Designing a minibinder against the nucleoside triphosphatase NudI

How can one small protein suit a surface that is both oily and acidic? The site on Streptococcus NudI places leucines and isoleucines beside aspartates. Hydrocarbon side chains favor being covered, whereas carboxylates give up their water reluctantly and need polar partners in return.

Target sequence: MTYLSHFGVYGICIKDGKLLCVRKNRGPYKGRYDLPGGSQEPGESLLETLERELKEETGFELKVSSHNRIFDTFVKAKGEQETVHHIFAVYDIEINDVPIQKLASHLETGEMNDSKGVEWIDLDQLTPQNASPLILKLLDPHLKASYFLDWEILSEG

The starting binder has 87 residues, arranged in three helices: GRYERTARRYENVLRALRSGIMPDVREREAYIERNIELLRREIDRIDDGDDDDGEEDREEYREEFEEFLEELERELELAREERRRQQ

Modelled complex:
């Protein structure tokens, strides 16, 4: 049995009962909702990573961060030999109140954002079929499902 | 069917409330109130016969929905109590 480790920094932003999500385009979680965030670049603090990833993935700027905590999960995708040990540093965050439509018209500022990349999802609509292991763990932190064996990789990506 | 999807929806609502993912008590209170309203509409639809499609176990699901409603009402009271302590 082979293990790989991955560490990332992520943010939870909730407005009107909806969770700020990004849609994964690649990897074992493609086509699923995940939190904005990712891996550190060399020399970054946790908050610097979160600020950079949030801006890159959503166009939003980090305004407030609080209540950091750490979770982990083990994921083995169906048909893969390796188990990935995900370690997540997670913050509660607030963002600047920039309208998504202005961000989607980024031709004025360079890069065009795809509206499919940023979505506000009702908490009750997040399921094992449409959400990443991080989101599932956060919604049920006492669940022993720190192990996601036979993880289904979505074809629609 | 429809009843099974509704039950899973409210299981998810309660799980989210109990997970601590919504730290803002005012946001949490509003979320609970909205879901209570929606669930009451589902129970009313059963009682009015609007779902008269012959689905088995409708009485068992109605009872389960009433249990969810009781749990949501308890969560609402907890949120309201927390809000009062913050004032």
């Amino acid at each position: 049995m082979t293990y790989l480790s991955h560490f990332g920094v992520y943010g939870i932003c909730i407005k009107d009962g909806k969770l700020l999500c990004v849609r994964k385009n690649r990897g074992p979680y493609k086509g699923r909702y995940d939190l904005p965030g990712g891996s550190q670049e060399p020399g970054e603090s946790l908050l610097e990573t979160l600020e950079r990833e949030l801006k890159e993935e959503t166009g939003f700027e980090l305004k407030v961060s609080s209540h950091n905590r750490i979770f982990d999960t083990f994921v083995k995708a169906k048909g893969e030999q390796e188990t990935v040990h995900h370690i997540f540093a997670v913050y509660d965050i607030e963002i600047n109140d920039v309208p998504i439509q202005k961000l989607a018209s980024h031709l004025e500022t360079g890069e065009m954002n795809d509206s499919k990349g940023v979505e506000w999802i009702d908490l009750d609509q997040l399921t094992p079929q449409n959400a990443s292991p991080l989101i599932l763990k956060l919604l049920d932190p006492h669940l022993k499902a720190s192990y996601f064996l036979d993880w289904e990789i979505l074809s629609e990506g | 069917g429809r009843y099974e999807r509704t039950a899973r929806r409210y299981e998810n609502v309660l799980r989210a409330l109990r997970s601590g993912i919504m730290p803002d008590v005012r946001e949490r209170e509003a979320y609970i109130e909205r879901n209570i309203e929606l669930l009451r509409r589902e129970i009313d639809r059963i009682d009015d016969g609007d779902d008269d499609d012959g689905e088995e176990d409708r009485e068992e699901y109605r009872e389960e929905f009433e249990e969810f409603l009781e749990e949501l009402e308890r969560e609402l009271e907890l949120a309201r109590e927390e809000r009062r302590r913050q004032q």

All structures and binding effects described here come from computation, and none has been measured. Each trial alters the incumbent, the best design so far, and is compared with it.

Trial 1. What does S19A, in the binder's first helix, do? Prediction: it greatly impairs binding in silico. Ser19 rests against target Leu139 and Pro141, but with alanine the binder finds no reliable placement. The lost hydroxyl may matter to local shape or solvation, though the contacts do not reveal how. The starting design remains the incumbent.

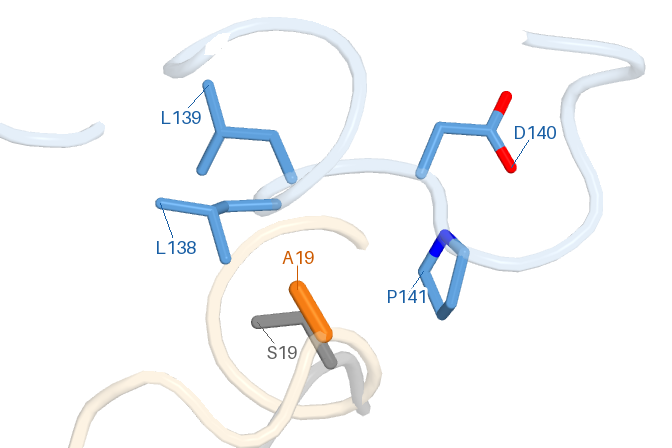
S19A near target Leu139 and Pro141, with the old side chain gray, the new one orange and target residues blue. Dashes in these pictures mark polar contacts in a single prediction; the description keeps to bonds found in a majority of the models.

Trial 2. How does V13Y, in the same helix, fare? Prediction: the variant ranks far lower. Val13 lies against target Asp124, and with tyrosine there the model cannot settle on a convincing complex. A plausible reading is that the aromatic ring needs more room than this spot offers. Valine stays.

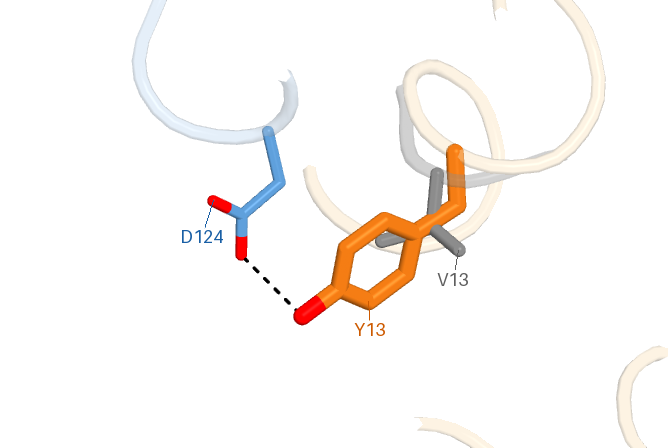
V13Y beside target Asp124.

Trial 3. What about Y3L, near the binder's amino terminus? Prediction: the ranking is essentially unchanged. Neither tyrosine nor leucine keeps in touch with the target, which probably explains the indifference. The change is not adopted.

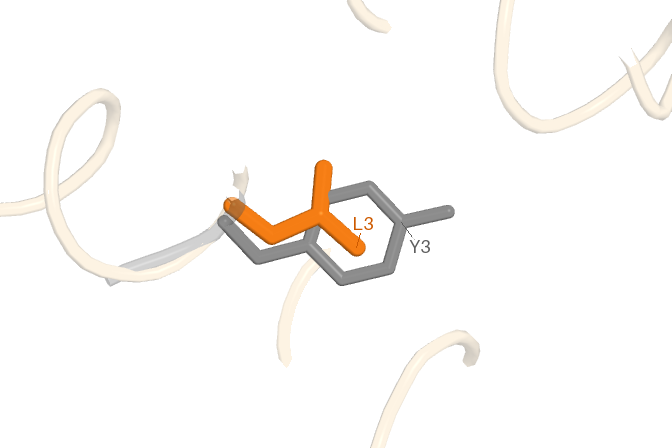
Y3L, with the old binder laid onto the new pose and no target residue close enough to draw.

Trial 4. What follows from I46L/R74E, in the second and third helices? Prediction: the pair outperforms the incumbent in silico. Neither position has a lasting target contact before or after, so the interface offers no explanation. An effect on the binder's own packing or charge is possible, but neither change can be credited alone. Both are carried forward.

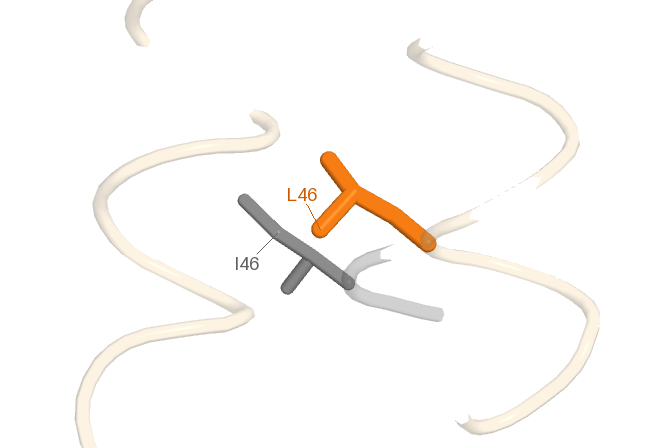
I46L, with no target residue close enough to draw.

Trial 5. How does N35K, in the second helix, compare? Prediction: it makes a better predicted binder. Asn35 has no steady partner on the target, whereas the longer, positive lysine forms salt bridges with target Asp122 and Asp124. Binder Tyr31 also gains a hydrogen bond to Asp122, while binder Arg9 gives up its salt bridge to Asp124. The exchange appears worthwhile, perhaps because one amine now serves both carboxylates. Lys35 joins the incumbent.

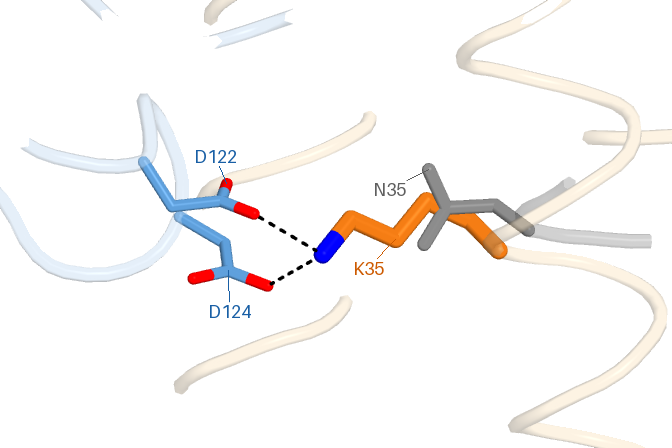
N35K with target Asp122 and Asp124.

Trial 6. What happens with K35R/D50E, in the second helix and the loop after it? Prediction: the design underperforms badly in silico. Arginine keeps the salt bridge to target Asp124 but misses Asp122, and binder Arg9 resumes its pairing with Asp124. Position 50 stays clear of the target. Positive charge alone may be insufficient without lysine's geometry, although D50E could share the blame. Neither change is kept.

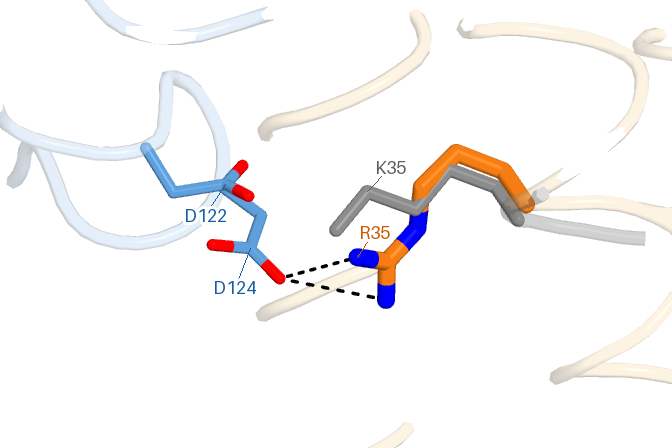
K35R with target Asp122 and Asp124.

Trial 7. And N12D, back in the first helix? Prediction: this is a much poorer predicted binder. Asn12 nestles against target Asp124 and hydrogen-bonds to its backbone; aspartate loses both interactions. Binder Arg15 shifts from target Leu139 to Asp140, and binder Arg34 finds the backbone of target Asp16. Replacing an amide with a carboxylate removes a hydrogen-bond donor and puts negative charge near an acid, either of which could account for the loss. Asn12 is retained.

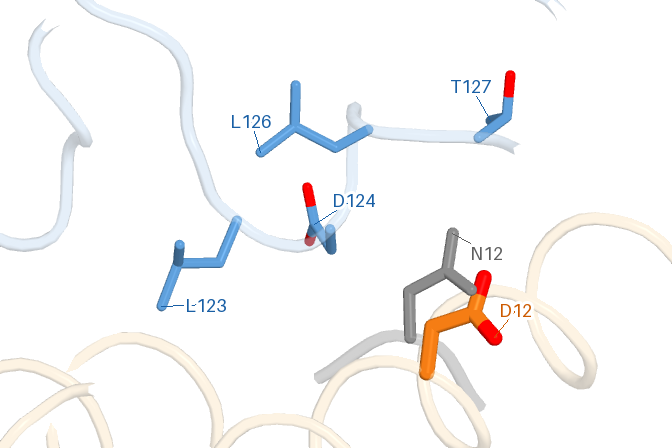
N12D near target Leu123, Asp124, Leu126 and Thr127.

Trial 8. Where does V13K leave the design? Prediction: it ranks far below the incumbent. Lysine keeps valine's contact with target Asp124 and adds a salt bridge. However, binder Lys35 loses its own bridge to that aspartate, and binder Arg9 no longer leans on it. Taken with the tyrosine result, this suggests that a large side chain at 13 crowds the site, even with a complementary charge. Valine stays again.

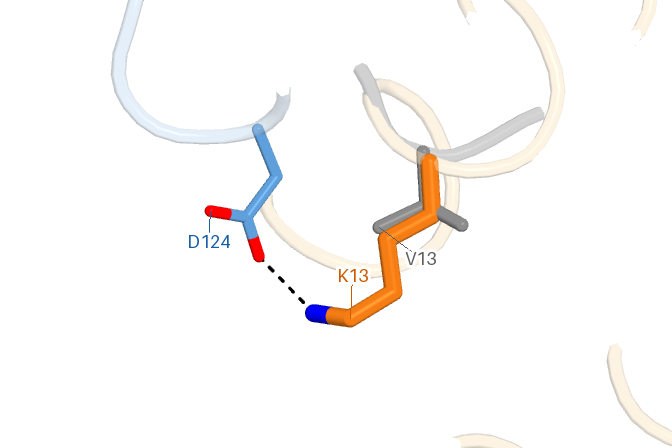
V13K beside target Asp124.

Trial 9. What is the effect of K35M/D50E? Prediction: the pair is expected to impair binding severely. Methionine is long like lysine but uncharged, and it only grazes target Asp124. The Lys35 salt bridges disappear, as does the hydrogen bond from binder Tyr31 to target Asp122. Binder Arg9 pairs with Asp124 again and binder Arg15 reaches target Asp140. The missing amine is a likely cause, but D50E, still remote from the target, is never tested alone. The incumbent stands.

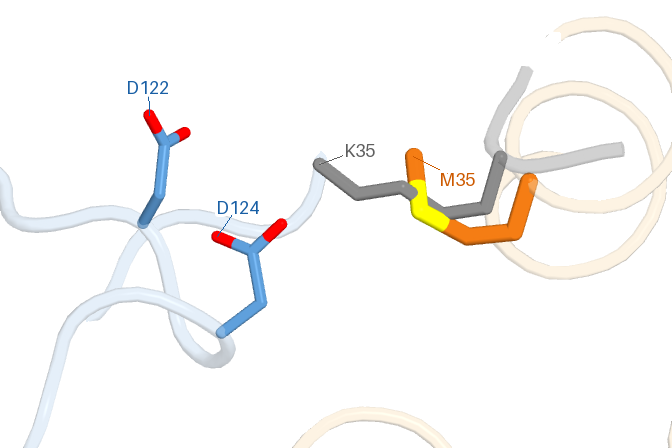
K35M with target Asp122 and Asp124.

Trial 10. How does the first helix respond to A16M? Prediction: the variant ranks much lower. Ala16 sits on target Leu123, and methionine extends that contact to Leu139. Meanwhile, binder Asn12 loses its hold on target Asp124, and binder Ile21 parts from Leu139. The extra bulk seems to gain nonpolar contact by displacing its neighbors. Alanine remains.

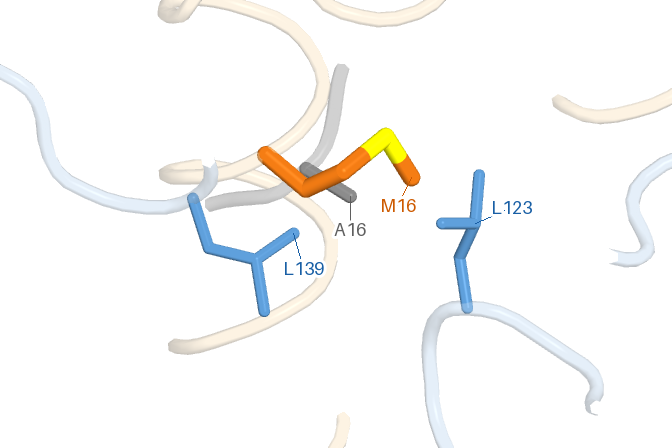
A16M with target Leu123 and Leu139.

Trial 11. What comes of P23L, in the loop between the first two helices? Prediction: it ranks about level with the incumbent. Proline only brushes target Asp92, while leucine lies against both Asp92 and His67. There is evidently room in the model, but covering polar residues with hydrocarbon seems to earn little. Proline stays.

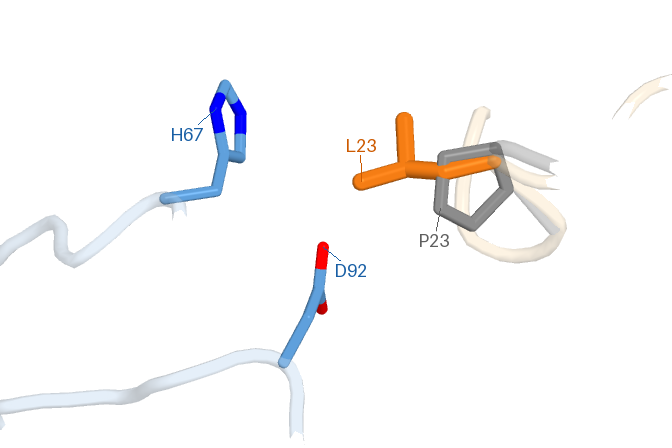
P23L with target His67 and Asp92.

Trial 12. What about I21W, in the same loop? Prediction: the variant is a far poorer predicted binder. Ile21 fits among target Ile12, Ile14, Leu123 and Leu139. Tryptophan retains these partners, adds target Leu19, Ile135 and Leu138, and hydrogen-bonds to the Leu138 backbone; binder Arg15 also meets target Asp140. The richer contacts do not explain the decline, though so large a ring may strain the loop or the pocket. Isoleucine is kept.

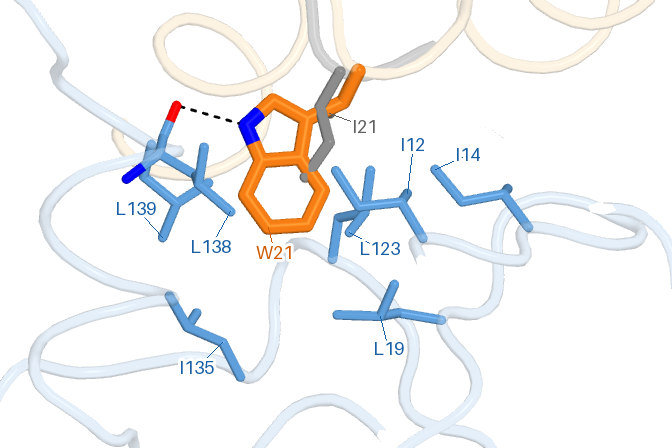
I21W among target Ile12, Ile14, Leu19, Leu123, Ile135, Leu138 and Leu139.

Trial 13. How does Y31F, in the second helix, perform? Prediction: it underperforms in silico. Tyr31 lies against target Gly17 and Asp122, with hydrogen bonds to Asp122 and the Asp124 backbone. Phenylalanine touches Gly17 and target Leu123 but cannot make those bonds. Binder Asn12 also lets go of Asp124, while binder Arg15 picks up target Asp140. Since only the hydroxyl is removed, it probably helps organize this polar edge. Tyrosine stays.

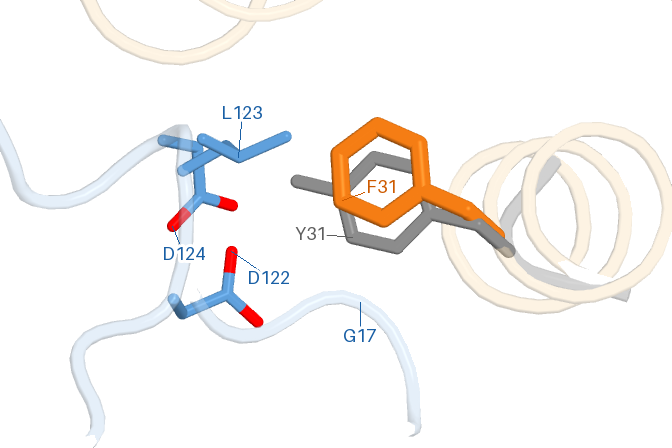
Y31F with target Gly17, Asp122, Leu123 and Asp124.

Trial 14. What does the combination E27K/Y31F do? Prediction: it ranks far lower than the incumbent. Binder Glu27 lies along target Ile14 and Lys15, hydrogen-bonding to the backbone from Lys15 through Gly17. Lysine manages only a bond to the Ile14 backbone, and Phe31 retains only Gly17. The drop exceeds that of Y31F alone, so E27K appears to add a cost. Backbone NH groups suit a carboxylate, and that may outweigh repulsion from nearby target Asp16. Both changes are discarded.

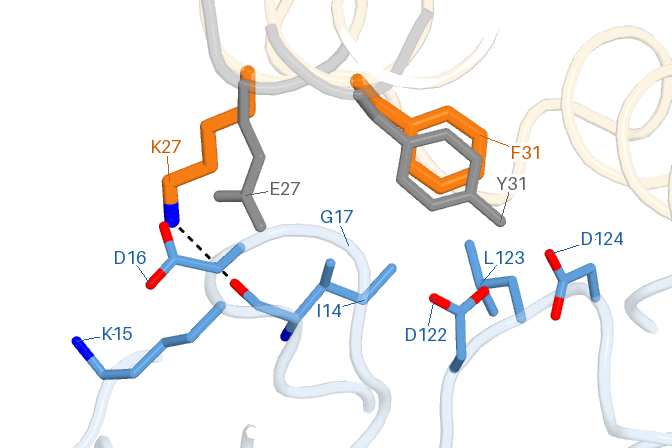
E27K/Y31F with target Ile14 through Gly17 and Asp122 through Asp124.

Trial 15. How does K35N/E64A, in the second and third helices, compare? Prediction: it is a poorer predicted binder. Returning to asparagine removes the salt bridges to target Asp122 and Asp124, along with binder Tyr31's bond to Asp122. Binder Arg9 regains its bridge to Asp124, and binder Pro23 settles against target Asp92. Position 64 has no steady target contact either way. E64A is not isolated, but the result fits trial 5 run in reverse. The incumbent is unchanged.

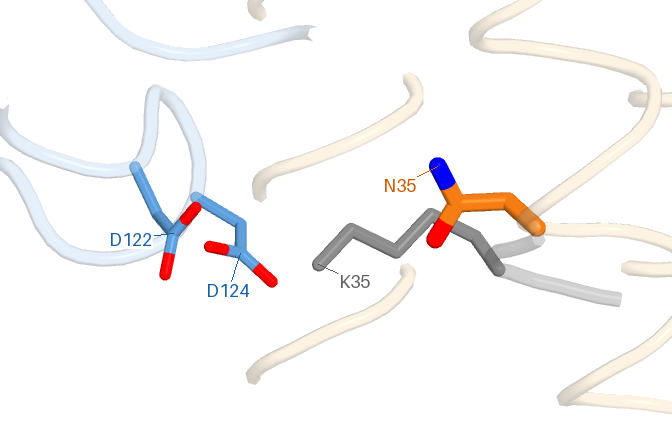
K35N with target Asp122 and Asp124.

Trial 16. What results from A16L/P23N? Prediction: together they are expected to impair binding. Leu16 keeps alanine's contact with target Leu123 and adds Asp124, while Asn23 forms hydrogen bonds to target His67 and Asp92 that proline cannot. Yet binder Asn12 loses Asp124, and binder Arg15 leaves target Leu139. Asn12 is also dislodged by A16M, so bulk at 16 is the likelier problem, though the two changes cannot be separated. Neither is adopted.

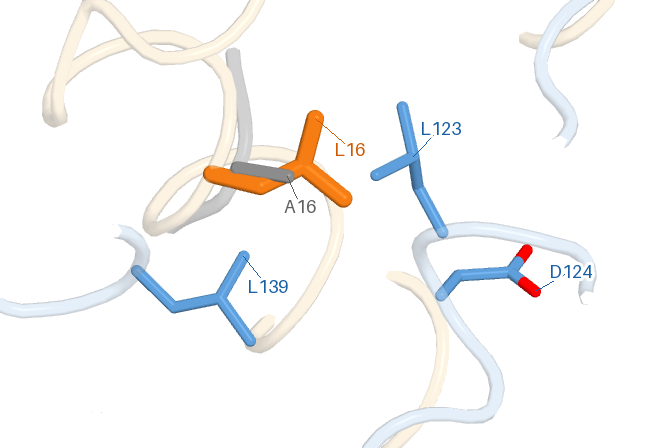
A16L with target Leu123, Asp124 and Leu139.

Trial 17. And what of P23T? Prediction: the variant ranks higher. Where proline scarcely reaches target Asp92, threonine sits against it and makes a hydrogen bond. Because leucine adds contact here without benefit, the gain plausibly comes from offering the carboxylate a hydroxyl. Thr23 enters the incumbent.

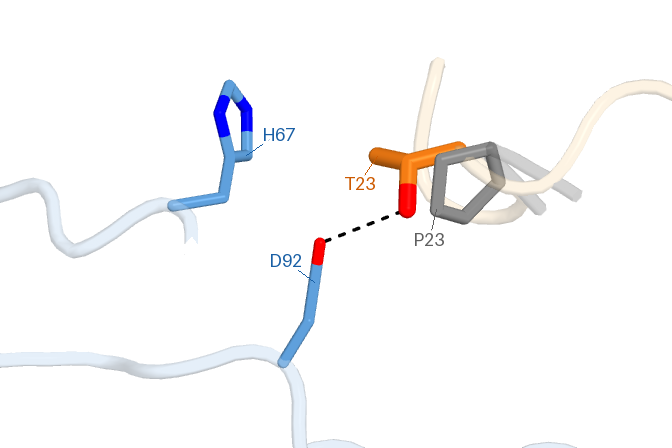
P23T with target His67 and Asp92.

Trial 18. What happens with I21S/E27L? Prediction: the pair underperforms by a wide margin in silico. The binder adopts a different pose. Ser21 gives up isoleucine's nonpolar pocket and merely skims target Leu139 and Asp140. Leu27 abandons glutamate's contacts with target Lys15 and the Asp16 backbone, landing on target Ile12, Leu123 and Leu138. Losing a hydrophobic anchor and a polar one together may let the binder slide, but their separate costs are unknown. Neither change is kept.

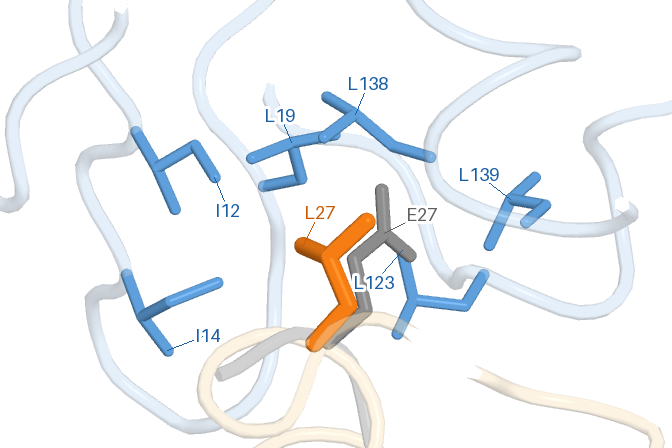
E27L, with the old binder laid onto the new pose, near target Ile12, Ile14, Leu19, Leu123, Leu138 and Leu139.

The best design overall carries P23T/N35K/I46L/R74E. It ranks far higher than the start, and its interface is predicted with confidence.

Final sequence: GRYERTARRYENVLRALRSGIMTDVREREAYIERKIELLRREIDRLDDGDDDDGEEDREEYREEFEEFLEELEEELELAREERRRQQ

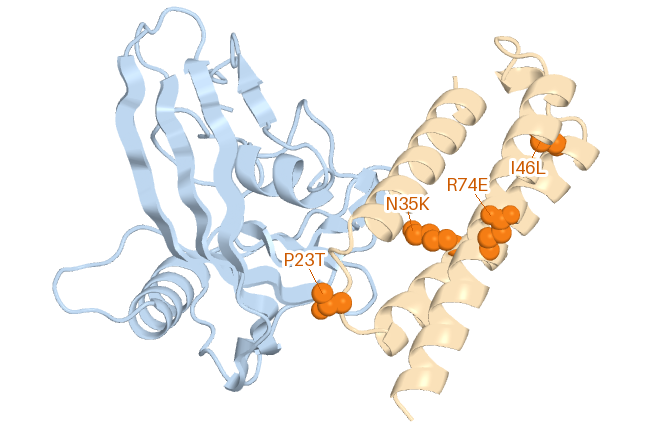
The whole final complex, with the target pale blue, the binder pale orange and side chains that differ from the start shown as orange spheres.

What, then, does this target want? On its nonpolar patch, the predictions favor a close fit from modest side chains. Binder Ile21 sits among target Ile12, Ile14, Leu123 and Leu139, with binder Met22 alongside on Ile14 and Leu123. Binder Ala16 rests on Leu123, and binder Ser19 on Leu139 and Pro141. Binder Arg15 also covers Leu139 and hydrogen-bonds to the target Leu126 backbone, though neither it nor Met22 is varied here.

Along the acidic rim, the predictions favor well-placed polar groups: binder Lys35 bridging target Asp122 and Asp124, the Tyr31 hydroxyl on Asp122, the neutral Asn12 amide on the Asp124 backbone, and the Thr23 hydroxyl on target Asp92. Binder Arg9 and the compact Val13 flank Asp124, while binder Glu27 engages the backbone of target Asp16.

The predictions disfavor extra bulk at binder positions 13, 16 and 21, an acid at 12, and removal of the hydroxyl at 19 or 31. Replacing Glu27 or Lys35 also fares poorly, although those changes always come paired with another. In these models, a new contact tends to help when it suits its partner's chemistry and leaves the rest of the fit intact.